Our starting design is a 74-residue minibinder that lays the edge of its four-stranded sheet along a strand of the protein-export protein SecB.

The target sequence: MANKDIKEIKFSIKRIYVKDSSFESPQAPKVFSDVTSAPKIGFNLNTNILNISDTSHEVTIEISVKAELENKVVYLAEIKQAGMFDIEGASGEIMQRFLNVNCLEIIFPYARENVSALIQKGGFPPLFLAPIDFNALFMQEIEKRKKKN

The starting binder: DNFGYNIKQVELDYDPETGRRVFLMLVRARVGDDEWYNVVLEAVSYDEDGEYDYEADWVEISEEEYELLEELMQ

Folding the sequences together gives this model.
Amino acid sequence: MANKDIKEIKFSIKRIYVKDSSFESPQAPKVFSDVTSAPKIGFNLNTNILNISDTSHEVTIEISVKAELENKVVYLAEIKQAGMFDIEGASGEIMQRFLNVNCLEIIFPYARENVSALIQKGGFPPLFLAPIDFNALFMQEIEKRKKKN
Amino acid sequence: DNFGYNIKQVELDYDPETGRRVFLMLVRARVGDDEWYNVVLEAVSYDEDGEYDYEADWVEISEEEYELLEELMQ
Repeated sequence: MANKDIKEIKFSIKRIYVKDSSFESPQAPKVFSDVTSAPKIGFNLNTNILNISDTSHEVTIEISVKAELENKVVYLAEIKQAGMFDIEGASGEIMQRFLNVNCLEIIFPYARENVSALIQKGGFPPLFLAPIDFNALFMQEIEKRKKKN
Repeated sequence: DNFGYNIKQVELDYDPETGRRVFLMLVRARVGDDEWYNVVLEAVSYDEDGEYDYEADWVEISEEEYELLEELMQ
């Protein structure tokens, strides 16, 4: 048997919730009559981590989607999707891995679904959002930090 | 300090015959006072079994290159 000195990490999801949800369709209703081509879709995502305590954290994904046609905004959708997580027994790089890989992987599908629902409620077709490999993002940053040191 | 990401994404191509989509991702990562920049070319498609699949090429870029690409994506 390995040994009892191996540090056990306890990870639990306490809450998943929306902090902000907004949708604007400034060209409605005329946009529904005047569609001549598919609008250009821009996607922007930000992450944010709030340390509530050494073991309790709020992780937030902010997604905005802007649809434009001929330099006019067709719609703008925004979701701030959060989760509260308890993470015991982790520190340093291991803690950052939980926060920036595991937590983001858990909350991103909720954010994706919520932003898609906003767009559909606005009368527009579903949006395909490309997957994001949060593990690859994290590993890329860890590799850069090793070279810098 | 915690890691933080900003990711901008735009679809570059869509092949309706195969369902293949190509995305450009512009990534800014922050840890404390340090920032790193990447551009990612991501292709998403169905494989021969109809299952979803993807691949990505990652290229580290400078802040100057990031700002130029950010401007072009707007």

The binder's Tyr5, Ile7 and Gln9 pair backbone to backbone with SecB's Thr47, Leu45 and Phe43. The face of its sheet covers SecB's loop from Phe128 to Asp133 and the helix that follows. Every structure and outcome here is computed, so treat the effects as plausible but unmeasured. Each trial mutates the incumbent, the best design so far.

We begin with Asn38Leu and Leu68Ala. The binder's Asn38 hydrogen-bonds to SecB's Lys144, while Leu68, in the binder's helix, has no lasting target contact. Incorporating both is predicted to reduce affinity. Neither new residue holds a contact, and the binder's Glu35 now lies near SecB's like-charged Glu141. Losing the hydrogen bond may matter, though alanine could also loosen the binder's own packing.

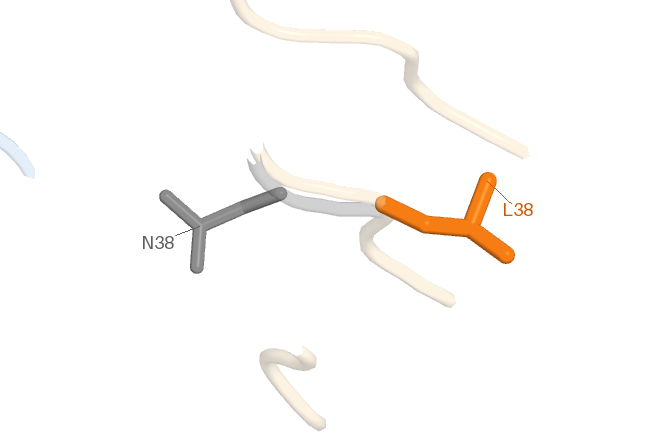
Asn38Leu, with the old binder laid onto the new pose and no target residue near enough to draw; in these close-ups, old side chains are gray, new ones orange and target residues blue. Each close-up shows one of several predicted models, with close polar atoms joined by dashes; the text counts only contacts that most of the models share.

Next come Gln9Val and Arg21Met. The binder's Gln9 pairs with and rests against SecB's Phe43, and Arg21 leans on SecB's Phe128. Scoring the pair suggests essentially unchanged binding, so the incumbent stays. Both replacements keep those contacts. Backbone pairing needs no particular side chain, and methionine probably stands in for arginine's hydrocarbon stem.

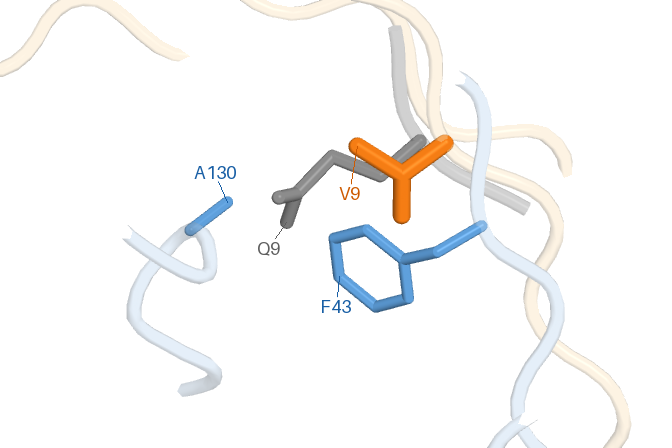
Gln9Val, with SecB's Phe43 and Ala130.

Now take Arg21Gln with Met73Leu. Arg21, as we saw, lies against the target's Phe128, and Met73 grazes its Lys40. Here predicted affinity goes down. Leu73 still grazes the lysine, but Gln21 loses Phe128, as does the binder's Phe23. Since methionine kept that contact, the ring seems to want a longer nonpolar stretch than glutamine offers.

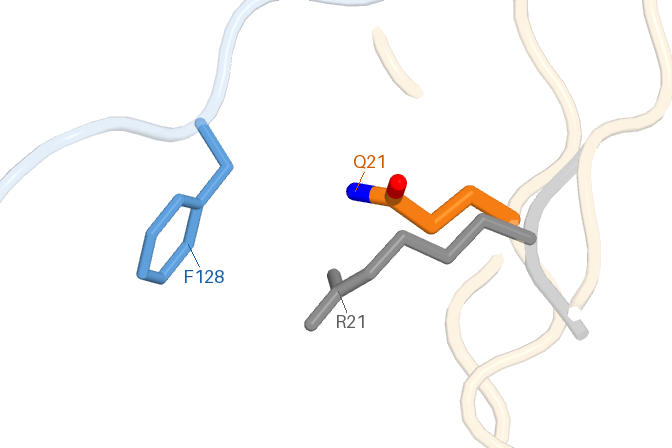
Arg21Gln, with SecB's Phe128.

The next trial combines Phe3Ile and Glu42Gln. The binder's Phe3 sits among SecB's Gln96, Asn100, Phe138, Glu141 and Arg145, while Glu42 only brushes the target's Ala130 and Pro131. Together they are expected to boost affinity, and this becomes the incumbent. Ile3 keeps just Asn100, Phe138 and Glu141, and Gln42 remains peripheral. A compact hydrophobe may fit better, or shedding a negative charge may help; the contacts do not explain the gain.

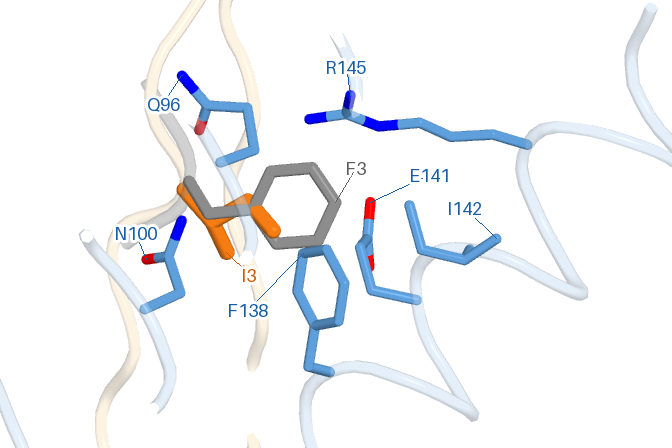
Phe3Ile, with SecB's Gln96, Asn100, Phe138, Glu141 and Arg145.

With both carried forward, we try Asn2Asp and Asn6Glu. The binder's Asn2 touches SecB's Ile49 and hydrogen-bonds to Asn51 and Gln96. Asn6 bonds to the target's Asn44, Asn46 and the backbone of Leu45. Modelling suggests much poorer binding. All those hydrogen bonds disappear, leaving Asp2 almost unengaged and Glu6 merely resting on Asn44. An amide can both donate and accept hydrogen bonds, whereas a carboxylate only accepts, which probably hurts here.

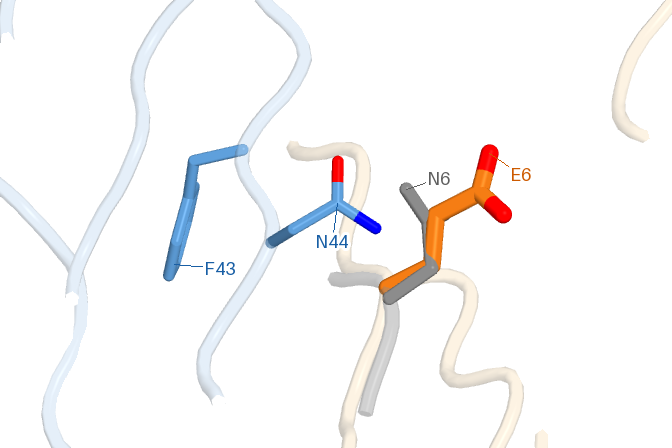
Asn6Glu, with the old binder laid onto the new pose, beside SecB's Phe43 and Asn44.

Staying on the edge strand, consider Tyr5Met and Gln9Leu. The binder's Tyr5 pairs with SecB's Thr47, nestles against Leu104 and Leu137, and bonds to the helix backbone; Gln9 lies on SecB's Phe43. Predicted affinity falls sharply. The model cannot place this binder reliably, so we have no new contacts to read. Position 9 accepted valine earlier, making the lost ring at position 5 the likelier cause.

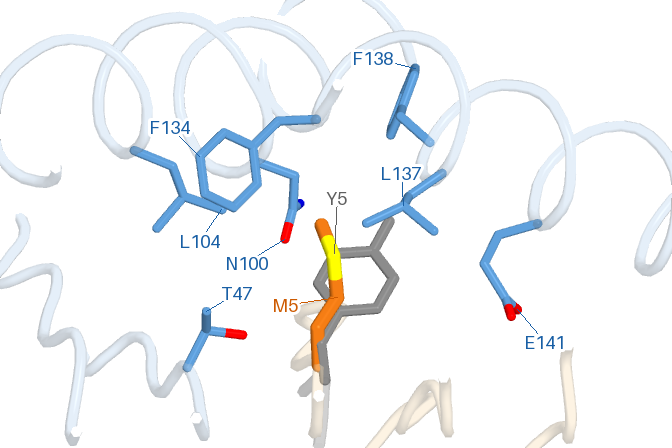
Tyr5Met, with SecB's Thr47, Asn100, Leu104, Leu137 and Phe138.

Then we have Ile3Phe and Gln9Glu. Ile3 contacts the target's Asn100, Phe138 and Glu141, and Gln9 its Phe43. Introducing the two should, by the calculation, reduce affinity. Phe3 adds contacts with SecB's Gln96 and Ile142, and Glu9 keeps the strand pairing, but the binder's Tyr5 loses its bond to the backbone of SecB's Phe138. The bulkier ring may disturb its neighbour, or the new charge may be costly.

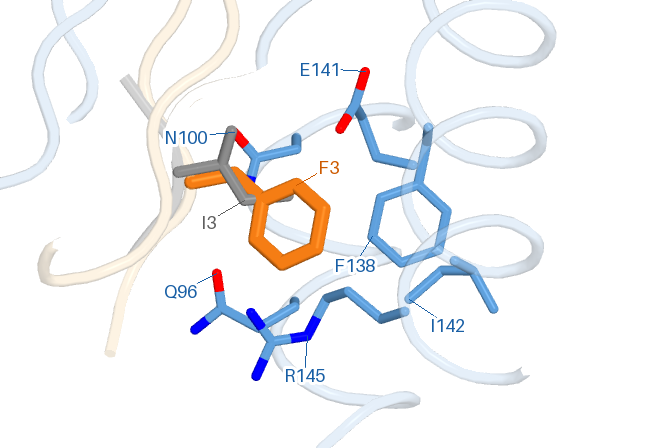
Ile3Phe, with SecB's Gln96, Asn100, Phe138, Glu141 and Ile142.

Another trial pairs Asn6Phe with Tyr46Met. The binder's Asn6 bonds to SecB's Asn44, Leu45 and Asn46, and the binder's Tyr46 just reaches SecB's Phe128. Scoring suggests poorer binding. Met46 settles onto Phe128, while Phe6 lies over the two asparagines without bonding to them. Covering polar groups without giving them a partner is a plausible penalty.

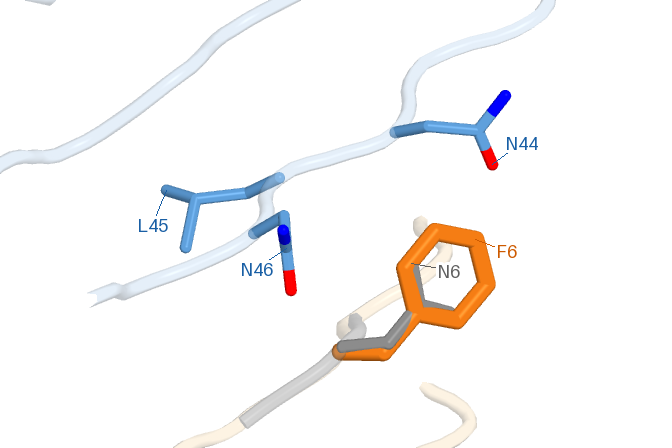
Asn6Phe, with SecB's Asn44, Leu45 and Asn46.

We turn to Asn2Asp with Val44Tyr. Asn2 bonds to the target's Asn51 and Gln96, and the binder's Val44 sits against the target's Phe128 and Pro131. The affinity forecast is steeply down. Asp2 again loses its hydrogen bonds, and Tyr44 trades Phe128 for SecB's Ala130. The aspartate is a recurring suspect, although tyrosine may also be too large for this spot.

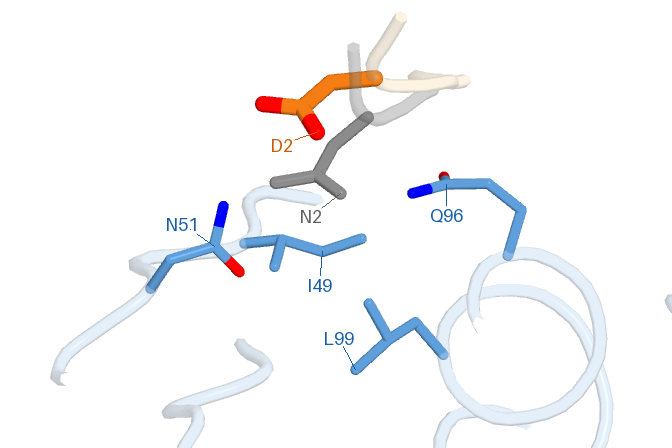
Asn2Asp, with SecB's Ile49, Asn51, Gln96 and Leu99.

Next are Ile3Glu and Asp34Glu. Ile3 rests on SecB's Asn100, Phe138 and Glu141, while Asp34 has no stable partner in the incumbent. Making both mutations is predicted to lower affinity. Glu34 forms a salt bridge with SecB's Lys148, but Glu3 leaves its site and the binder's Asn2 loses its contacts too. A carboxylate probably sits badly between the target's phenylalanine and glutamate.

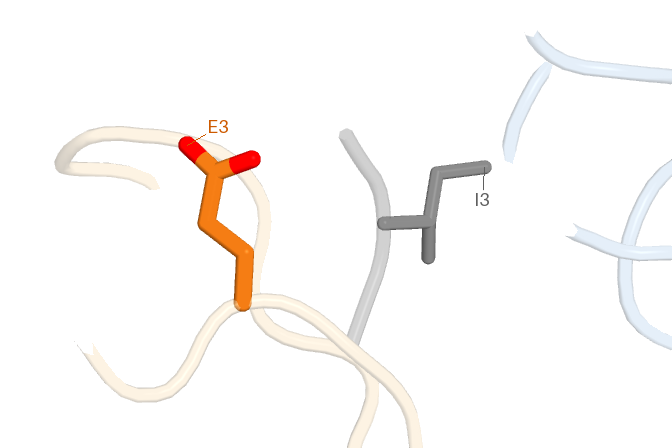
Ile3Glu, with the old binder laid onto the new pose and no target residue near enough to draw.

Now consider Ile7Met and Lys8Ser. The binder's Ile7 pairs with SecB's Leu45 and fits against that leucine and Ile132; Lys8 bonds to SecB's Asn44. The computation suggests far poorer binding. Met7 keeps its contacts and even reaches the target's Leu137, but Ser8 is apparently too short to bond to Asn44. That loss may combine with giving up isoleucine's branched, strand-favoring shape.

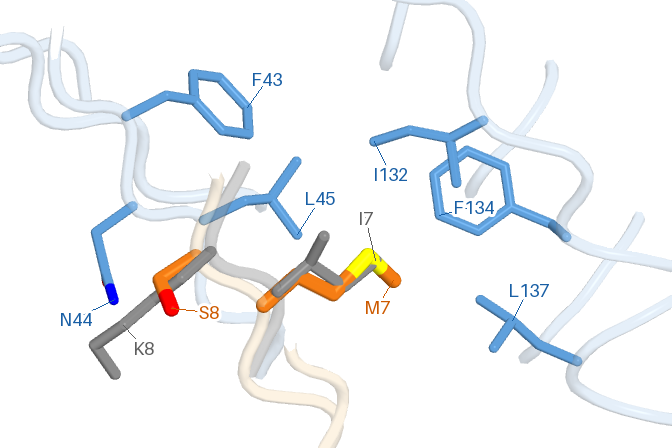
Ile7Met and Lys8Ser, with SecB's Phe43, Asn44, Leu45, Ile132 and Leu137.

Here is a triple: Asn2Asp, Ile3Phe and Gln9Glu. The original residues engage SecB's Asn51 and Gln96, its Phe138 region and its Phe43, respectively. Predicted affinity drops a long way. Phe3 and Glu9 hold their sites, but Asp2 only skims Asn51. The same variant without Asn2Asp fell less far, which singles out this mutation as a cost, probably through the lost amide bonds.

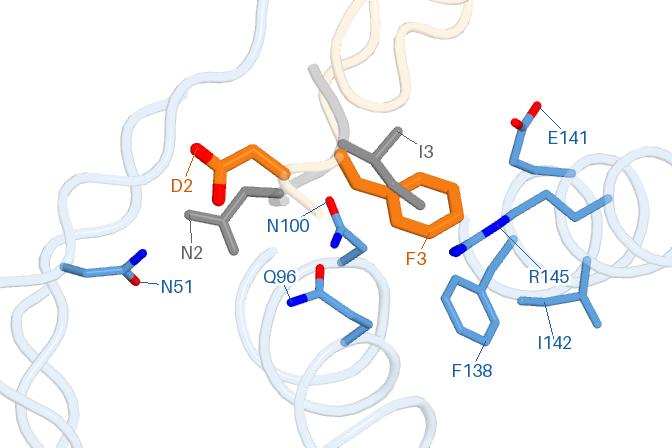
Ile3Phe and Asn2Asp, with SecB's Asn51, Gln96, Asn100, Phe138 and Glu141.

Then come Asn6Arg, Tyr52Phe and Glu60Val. Asn6 bonds to the target's strand, Tyr52 rests on its Pro131, and Glu60 forms a salt bridge with its Lys144. Incorporating all three is expected to reduce affinity greatly. No dependable placement emerges. A third replacement for Asn6 has now fared badly, suggesting that the small amide matters, though valine also rules out the salt bridge.

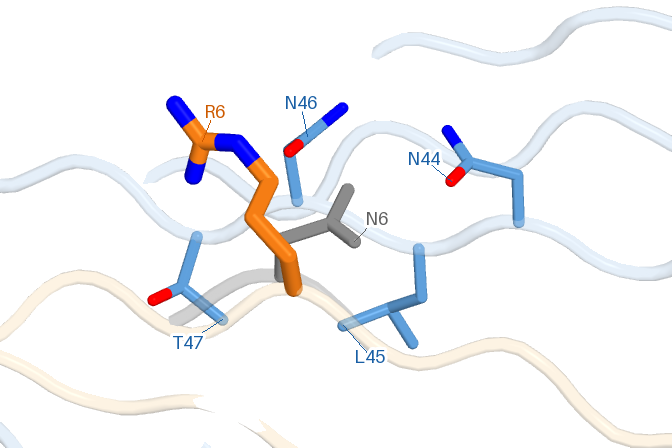
Asn6Arg, with the variant laid onto the earlier design's pose, beside SecB's Asn44, Leu45, Asn46 and Thr47.

We move to Ile7Thr, Ala29Lys and Gln42Val. Ile7 contacts SecB's Leu45 and Ile132, Ala29 touches its Glu141, and Gln42 brushes its Ala130 and Pro131. Scoring suggests much weaker binding. Again the model is unsure where the binder sits. Threonine is branched but puts a hydroxyl into a greasy site, and lysine may crowd a space that suits alanine; we cannot separate the causes.

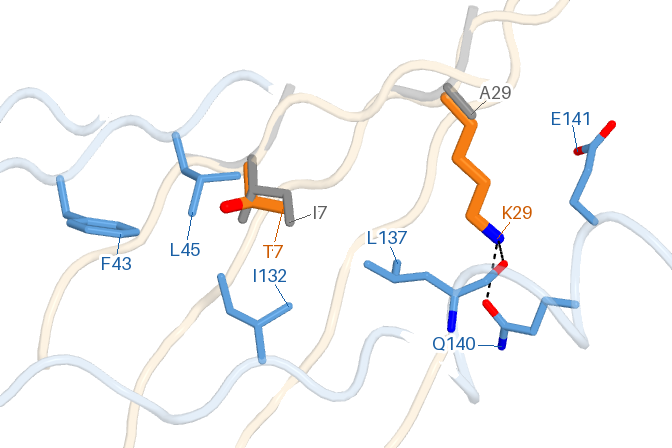
Ile7Thr and Ala29Lys, with SecB's Phe43, Leu45, Ile132, Leu137, Gln140 and Glu141.

On the face of the sheet, we try Met25Phe and Trp36Thr. Met25 makes no persistent target contact, and Trp36 lies across SecB's Glu141, Lys144 and Lys148. Predicted affinity goes up, giving us a new incumbent. Phe25 reaches the target's Ala130, and Thr36 hydrogen-bonds to Glu141 while still touching Lys144. The binder's Asn38 also gains a bond to SecB's Gln140. Plausibly the new ring fills a gap and the small hydroxyl suits the charged helix.

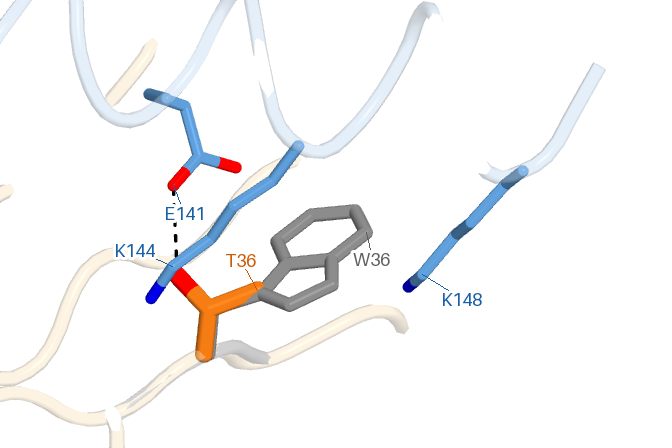
Trp36Thr, with SecB's Glu141, Lys144 and Lys148.

On that background come Tyr5Phe, Ala56Leu and Trp58Ile. Tyr5 touches SecB's Thr47, Leu104 and Leu137 and bonds to the backbone of Phe138. Ala56 makes no firm contact, and Trp58 covers the target's Ala136, Leu137 and Gln140. Incorporating these is predicted to boost affinity, and they are kept. Phe5 retains the strand pairing and rests on the target's Asn100 and Leu137, so the hydroxyl looks dispensable. Leu56 reaches SecB's Asp133 and Ala136, while Ile58 keeps Ala136 and Gln140. Two medium hydrophobes may fit the helix better than one tiny and one large.

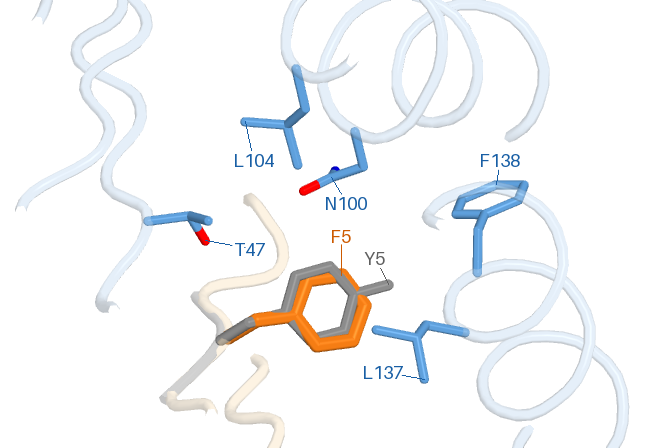
Tyr5Phe, with SecB's Thr47, Asn100, Leu104, Leu137 and Phe138.

This is the best design overall, carrying Phe3Ile, Tyr5Phe, Met25Phe, Trp36Thr, Glu42Gln, Ala56Leu and Trp58Ile. It is predicted to bind far better than the start, with a confidently modelled interface.

Its sequence: DNIGFNIKQVELDYDPETGRRVFLFLVRARVGDDETYNVVLQAVSYDEDGEYDYELDIVEISEEEYELLEELMQ

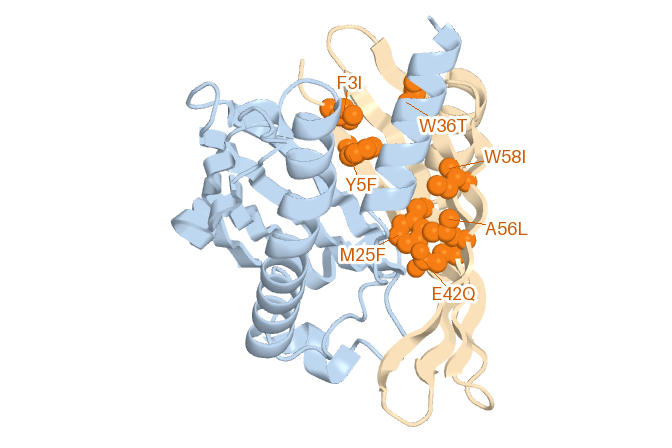
The final complex, with SecB pale blue, the binder pale orange and side chains that differ from the start as orange spheres.

So what does SecB want? Remembering that mutations came in groups, the predictions favor an edge strand paired with the target's Leu45 and Thr47, carrying an aromatic ring at binder position 5 and isoleucine at 7, with another isoleucine at 3 against SecB's Phe138. They favor asparagines at binder positions 2 and 6 and lysine at 8, to hydrogen-bond with the target's amides.

Across the sheet, they favor nonpolar surface at binder positions 21, 23, 25 and 44 for SecB's Phe128, Ala130 and Pro131, and medium hydrophobes at 56 and 58 beside its Ala136. Facing the target's Gln140, Glu141 and Lys144, they prefer polar partners: Thr36, Asn38 and Glu60.

The modelled results argue against acids at binder positions 2, 3 and 6, against losing the ring at 5 or shortening 21 to glutamine, and against giving up hydrogen bonds for the sake of extra hydrophobic contact.